The target is lipoprotein LpqN from Mycolicibacterium.

Target sequence: MLTLQPASSGQPVLAIPQPAGWERNTTLDSQIVRGVIVNQSMRANDFTPNAVVTASQGPQGIDSEQKVIDAELTGLNQHGMTVETAEAGVVCGHASMRVGYTLEGRPVNAVIVGVRNGDTYYSAVVTMQTADPTNADYVRDMNTILGGFQVWF

Starting nanobody (both chains are numbered sequentially): QVQLVESGGGLVQAGGSLRLSCTASGYTSGIWIMAWYRQAPGKERELVAAITYSGGTAYADSVKGRFTISRDNTKNTVSLQMDSLKPEDTAVYYCNADKIIYGVPSDDVFWGQGTQVTVSS

Every structure and every change in binding described here is computed, and none has been confirmed by measurement.

## Design 1

Q: Is G55D predicted to bind more strongly or more weakly than the starting nanobody?

A: Neither, about on par. In CDR2, aspartate rests against target P59, which glycine only brushed. Binder G30 and I31 lose their backbone hydrogen bonds to target H79, perhaps offsetting the new contacts. The starting design stays.

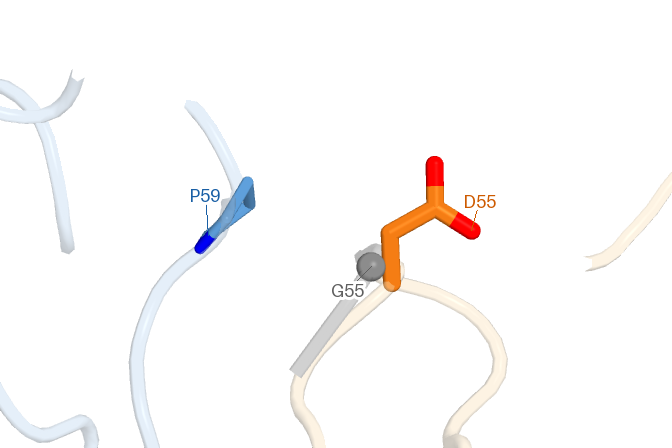
G55D beside target P59, with the old residue gray, the new one orange and the target blue. Throughout, dashed lines are the polar contacts of just the one model drawn; a bond that most other predictions lack is treated as absent in the text.

## Design 2

Q: What would you expect Y53L/Y102L to do to binding?

A: Probably nothing. In CDR2, L53 gives up tyrosine's hydrogen bond to target E72 and its contact with L76, but reaches H79. In CDR3, L102 settles against target L28, V36 and N50. Gains and losses may cancel, and neither mutation is kept.

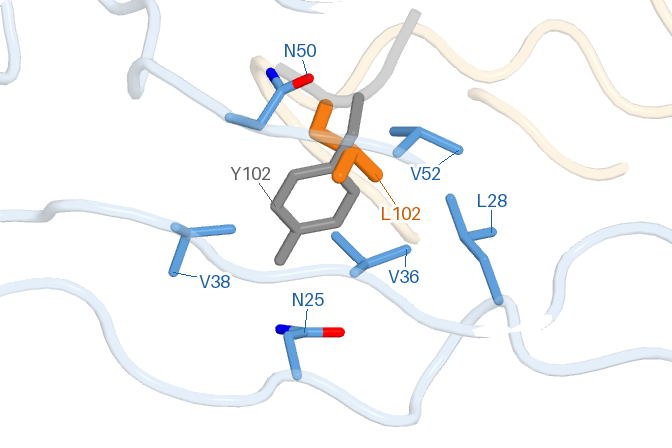
Y102L with target N25, L28, V36, V38, N50 and V52.

## Design 3

Q: Does S29L/T57L reduce predicted binding?

A: No, it increases it. In CDR1, serine only grazed target L103 and E104, whereas leucine lies against both, plausibly burying more nonpolar surface. In CDR2, L57 keeps threonine's backbone hydrogen bond to target Q57. Either mutation could contribute, and the pair becomes the best design so far.

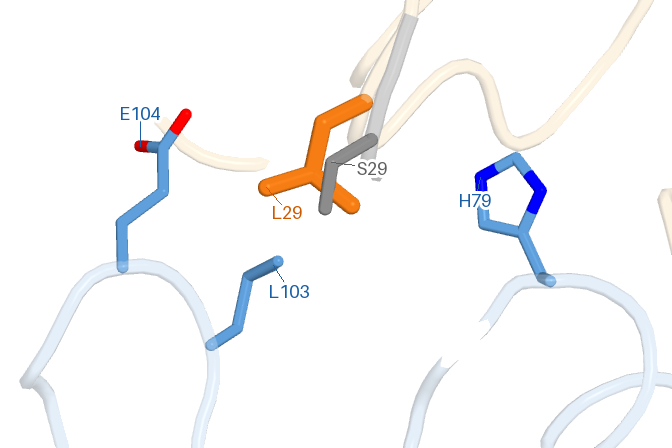
S29L with target H79, L103 and E104.

## Design 4

Q: How does Y53F affect the modelled bound state?

A: Its stability is essentially unaltered. Removing the hydroxyl ends the hydrogen bond to target E72, but the ring stays on helical G75 and L76 and adds H79 and M81. That bond therefore seems dispensable. The mutation is not adopted here.

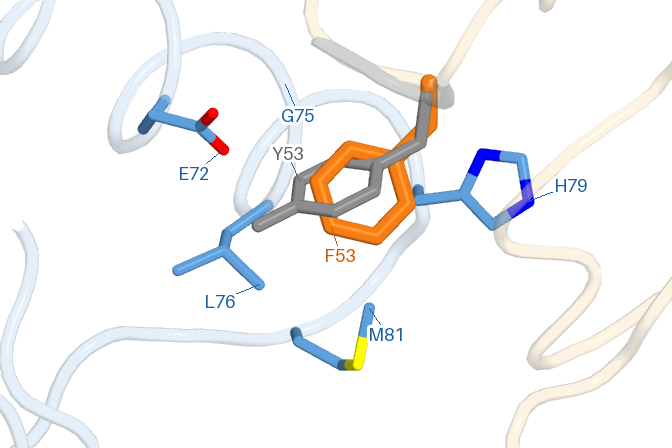
Y53F with target E72, G75, L76, H79 and M81.

## Design 5

Q: Is G55V/V109T predicted to enhance affinity, reduce it or leave it alone?

A: It reduces it sharply. V55 meets target P59, and T109 in CDR3 only skims target L28, as valine did. Binder W32 loses target L76, but the contacts hardly explain so large a drop. Branched valine might strain a turn that accepted aspartate, though V109T could also be responsible. Both are discarded.

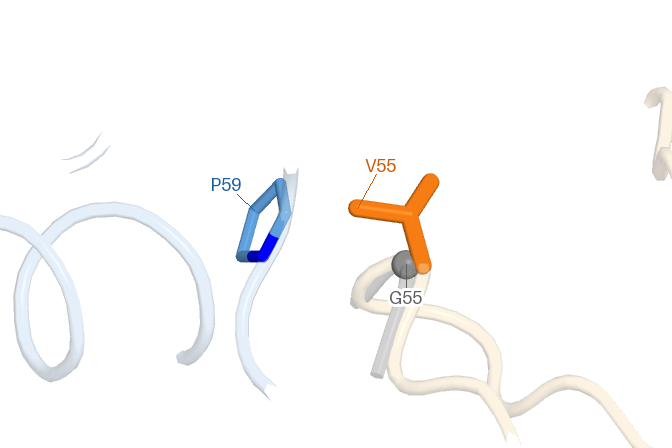
G55V beside target P59.

## Design 6

Q: How would you rate V104L for predicted binding?

A: Neutral, most likely. This CDR3 valine just reached target L28, and leucine makes no lasting contact, so the position seems peripheral. Valine stays.

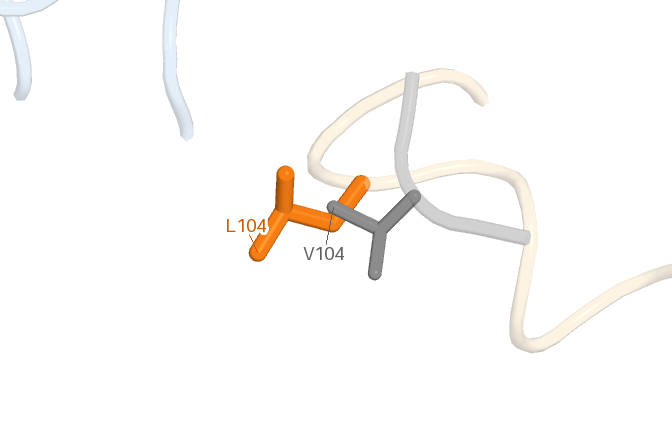
V104L, with no target residue close enough to draw.

## Design 7

Q: Is S54H/V104M predicted to bind more strongly or more weakly than the best design so far?

A: Far more weakly, and the model cannot place it reliably. In CDR2, S54 sat against target E72 and hydrogen-bonded to it, so histidine may be too bulky there. Position 104 tolerated leucine, which makes methionine the lesser suspect without clearing it. Neither is kept.

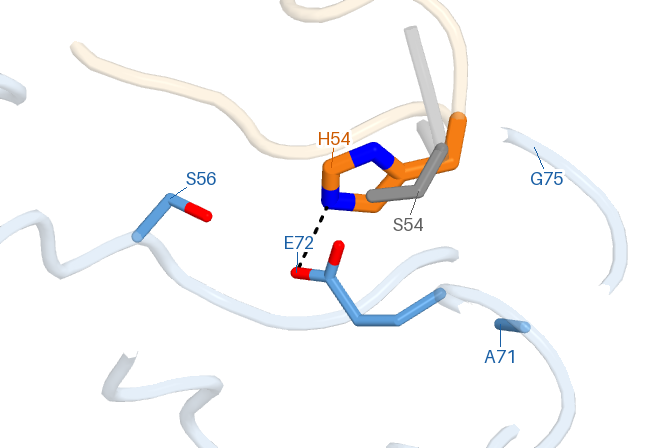
S54H with target S56, A71, E72 and G75.

## Design 8

Q: What would you expect L29N/I100S to do to binding?

A: Probably weaken it. N29 loses leucine's hold on target L103 and E104, and S100 in CDR3 loses isoleucine's on target V52. The nanobody shifts, and its Y27 leaves target E104. Polar side chains seem poor substitutes for these nonpolar contacts, though their effects cannot be separated. Both are dropped.

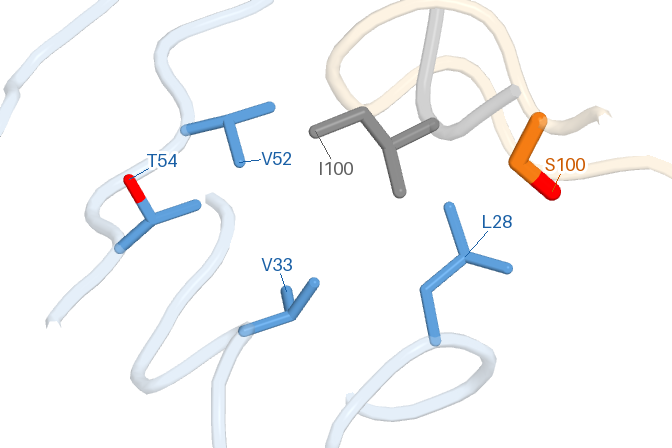
I100S with target L28, V33, V52 and T54.

## Design 9

Q: Does Y53W reduce predicted binding?

A: Yes, it does. Tryptophan covers target G75, L76, H79 and M81 without bonding to E72, much as phenylalanine did at no cost. The contact changes therefore do not explain the loss, though the larger ring may fit less comfortably. Tyrosine stays.

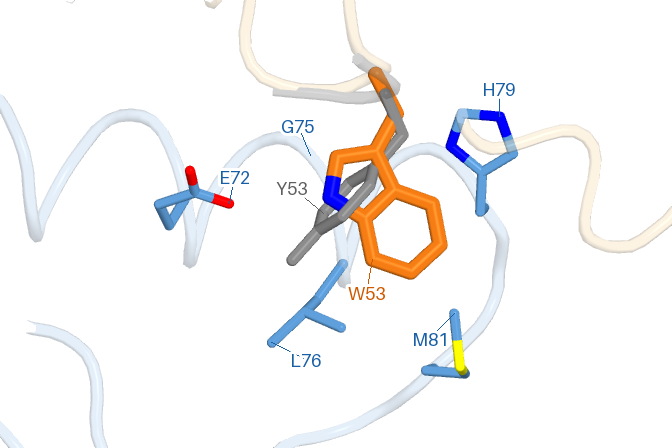
Y53W with target E72, G75, L76, H79 and M81.

## Design 10

Q: How does S54N/G56H affect the modelled bound state?

A: It is greatly destabilised, with no trustworthy placement. Serine bonded to target E72, and G56 lay lightly beside target S56, Q57 and P59. Enlarging both may crowd CDR2, although either alone could be the cause. The pair is discarded.

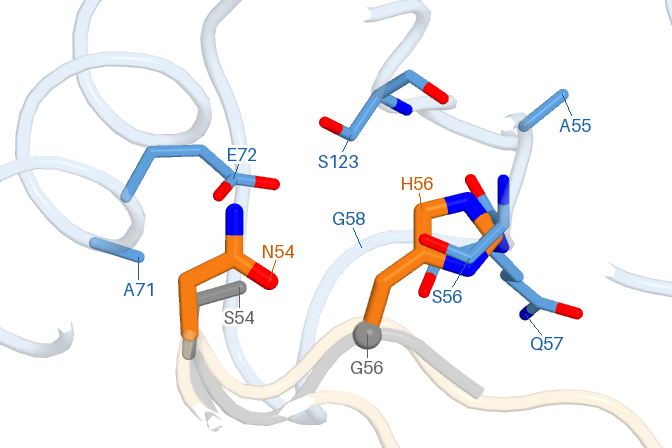
S54N/G56H laid onto the earlier pose, with target A55, S56, Q57, G58, A71, E72 and S123.

## Design 11

Q: Is I31F/I100D predicted to enhance affinity, reduce it or leave it alone?

A: It reduces it. In CDR1, F31 loses the backbone hydrogen bond to target H79. D100 leaves target V52 and forms a salt bridge with R106, but also approaches the like-charged E104. The nanobody shifts, pulling its Y27 and L29 off target E104 and L103. The bridge apparently cannot repay these losses, and neither mutation is kept.

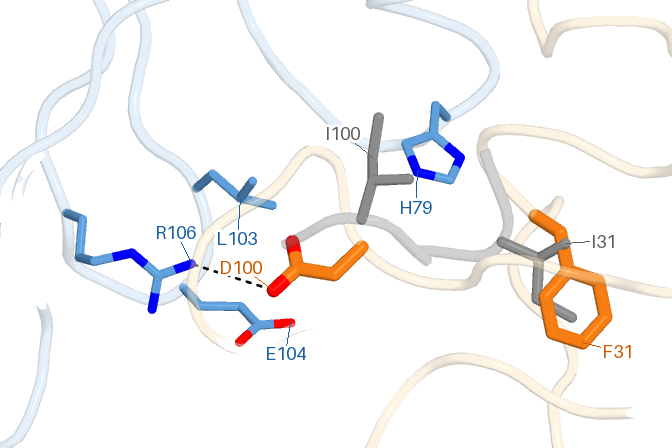
I31F/I100D, with the old binder laid onto the new pose, near target H79, L103, E104 and R106.

## Design 12

Q: How would you rate I100V/P105E for predicted binding?

A: Neutral, most likely. V100 loses target V52, while E105 in CDR3 leaves target T27 and L28 and only brushes R43. Those contacts seem expendable, so the earlier losses with serine or aspartate at 100 may reflect polarity or the accompanying mutations. The best design so far stands.

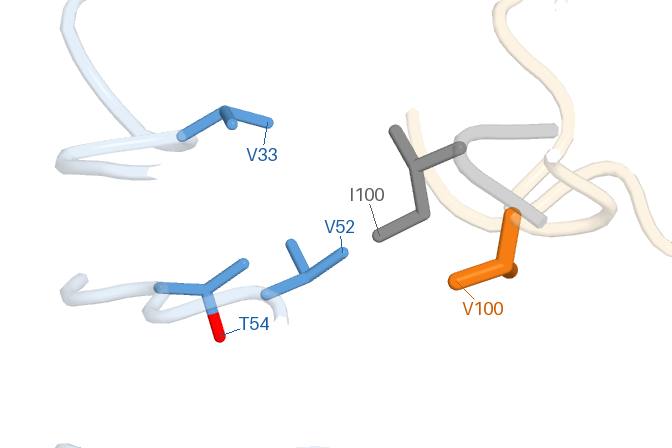
I100V with target V33, V52 and T54.

## Design 13

Q: Is Y53F/D108R predicted to bind more strongly or more weakly than the best design so far?

A: More strongly. F53 again trades the bond to target E72 for contact with H79. In CDR3, arginine's long side chain lies against target L28, which aspartate scarcely reached, and binder Y102 gains target V38, T48 and N50. Since Y53F alone was neutral, D108R probably drives the gain, alone or with the ring's help. Both are carried forward.

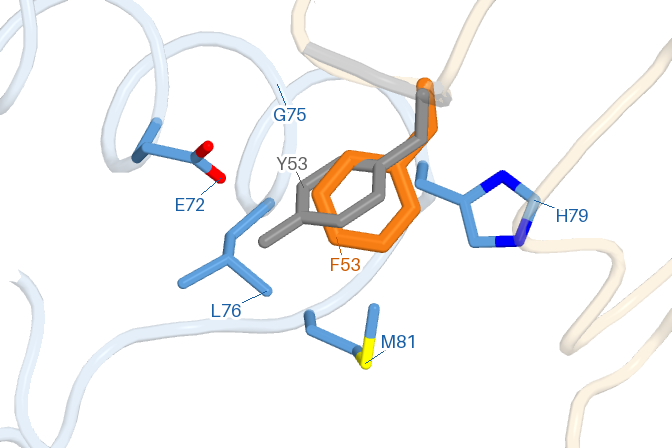
Y53F with target E72, G75, L76, H79 and M81.

## Design 14

Q: What would you expect S54G/I101S to do to binding?

A: Probably nothing. G54 gives up serine's hydrogen bond to target E72, while binder N73, in the framework, gains target Q78. Position 101 in CDR3 makes only glancing contacts before and after, but neighbouring Y102 loses target T48. The pair is not adopted.

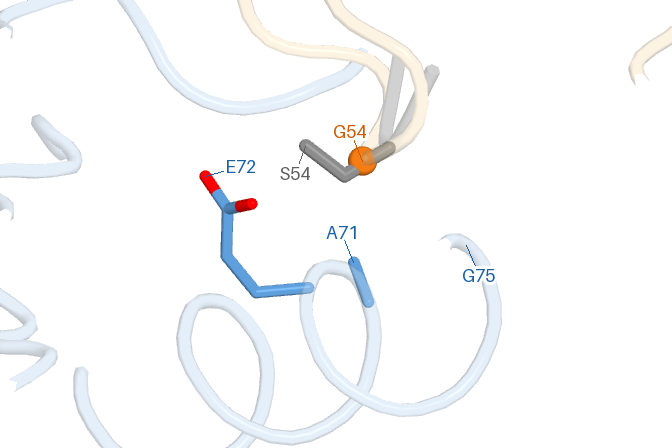
S54G with target A71, E72 and G75.

## Design 15

Q: Does S54G alone reduce predicted binding?

A: No, it increases it. The bond to target E72 again disappears, and binder N73 again meets target Q78. Removing the side chain may let CDR2 settle more comfortably against the helix. The comparison suggests that I101S cancelled this benefit in the previous design. S54G is kept.

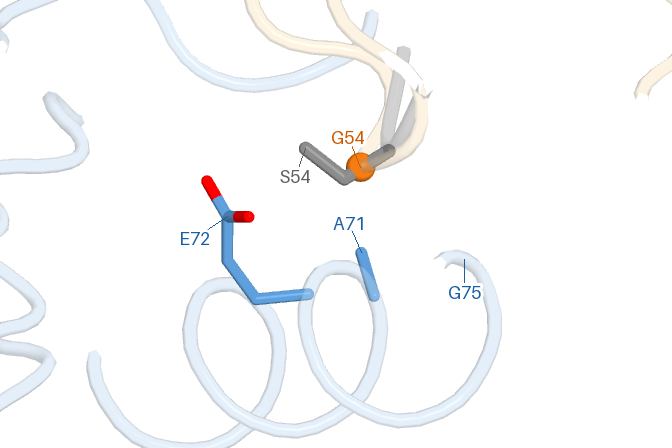
S54G with target A71, E72 and G75.

## What the predictions favor

The best design overall carries S29L/Y53F/S54G/T57L/D108R and is predicted to bind far better than the starting nanobody.

Final sequence: QVQLVESGGGLVQAGGSLRLSCTASGYTLGIWIMAWYRQAPGKERELVAAITFGGGLAYADSVKGRFTISRDNTKNTVSLQMDSLKPEDTAVYYCNADKIIYGVPSDRVFWGQGTQVTVSS

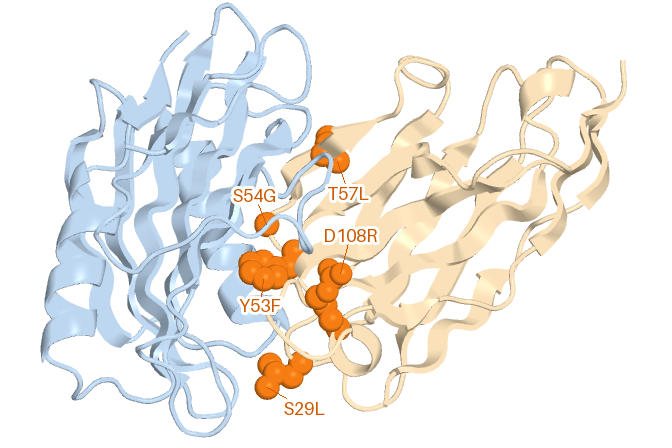
The final complex, with the target pale blue, the binder pale orange and the changed side chains as orange spheres.

Against the target's helix, the predictions favor a single aromatic ring at binder position 53, covering G75, L76, H79 and M81, with glycine beside it at 54. Neither position needs to bond to target E72. Backbone hydrogen bonds tie binder G30 and I31 to target H79, and binder L57 to target Q57.

Elsewhere, the favored contacts are largely nonpolar. Leucine at 29 meets target L103, isoleucines at 100 and 101 meet V33 and F47, and the long arginine at 108 meets L28. Binder I33, T52 and A58 surround target I32. Tyrosines add hydrogen bonds, from 27 to target E104 and from 102 to target N25 and Q40.

The predictions disfavor tryptophan at 53. Less certainly, because these mutations came in pairs, they warn against larger residues at 54 and 56, valine at 55, phenylalanine at 31, asparagine at 29 and polar or acidic residues at 100.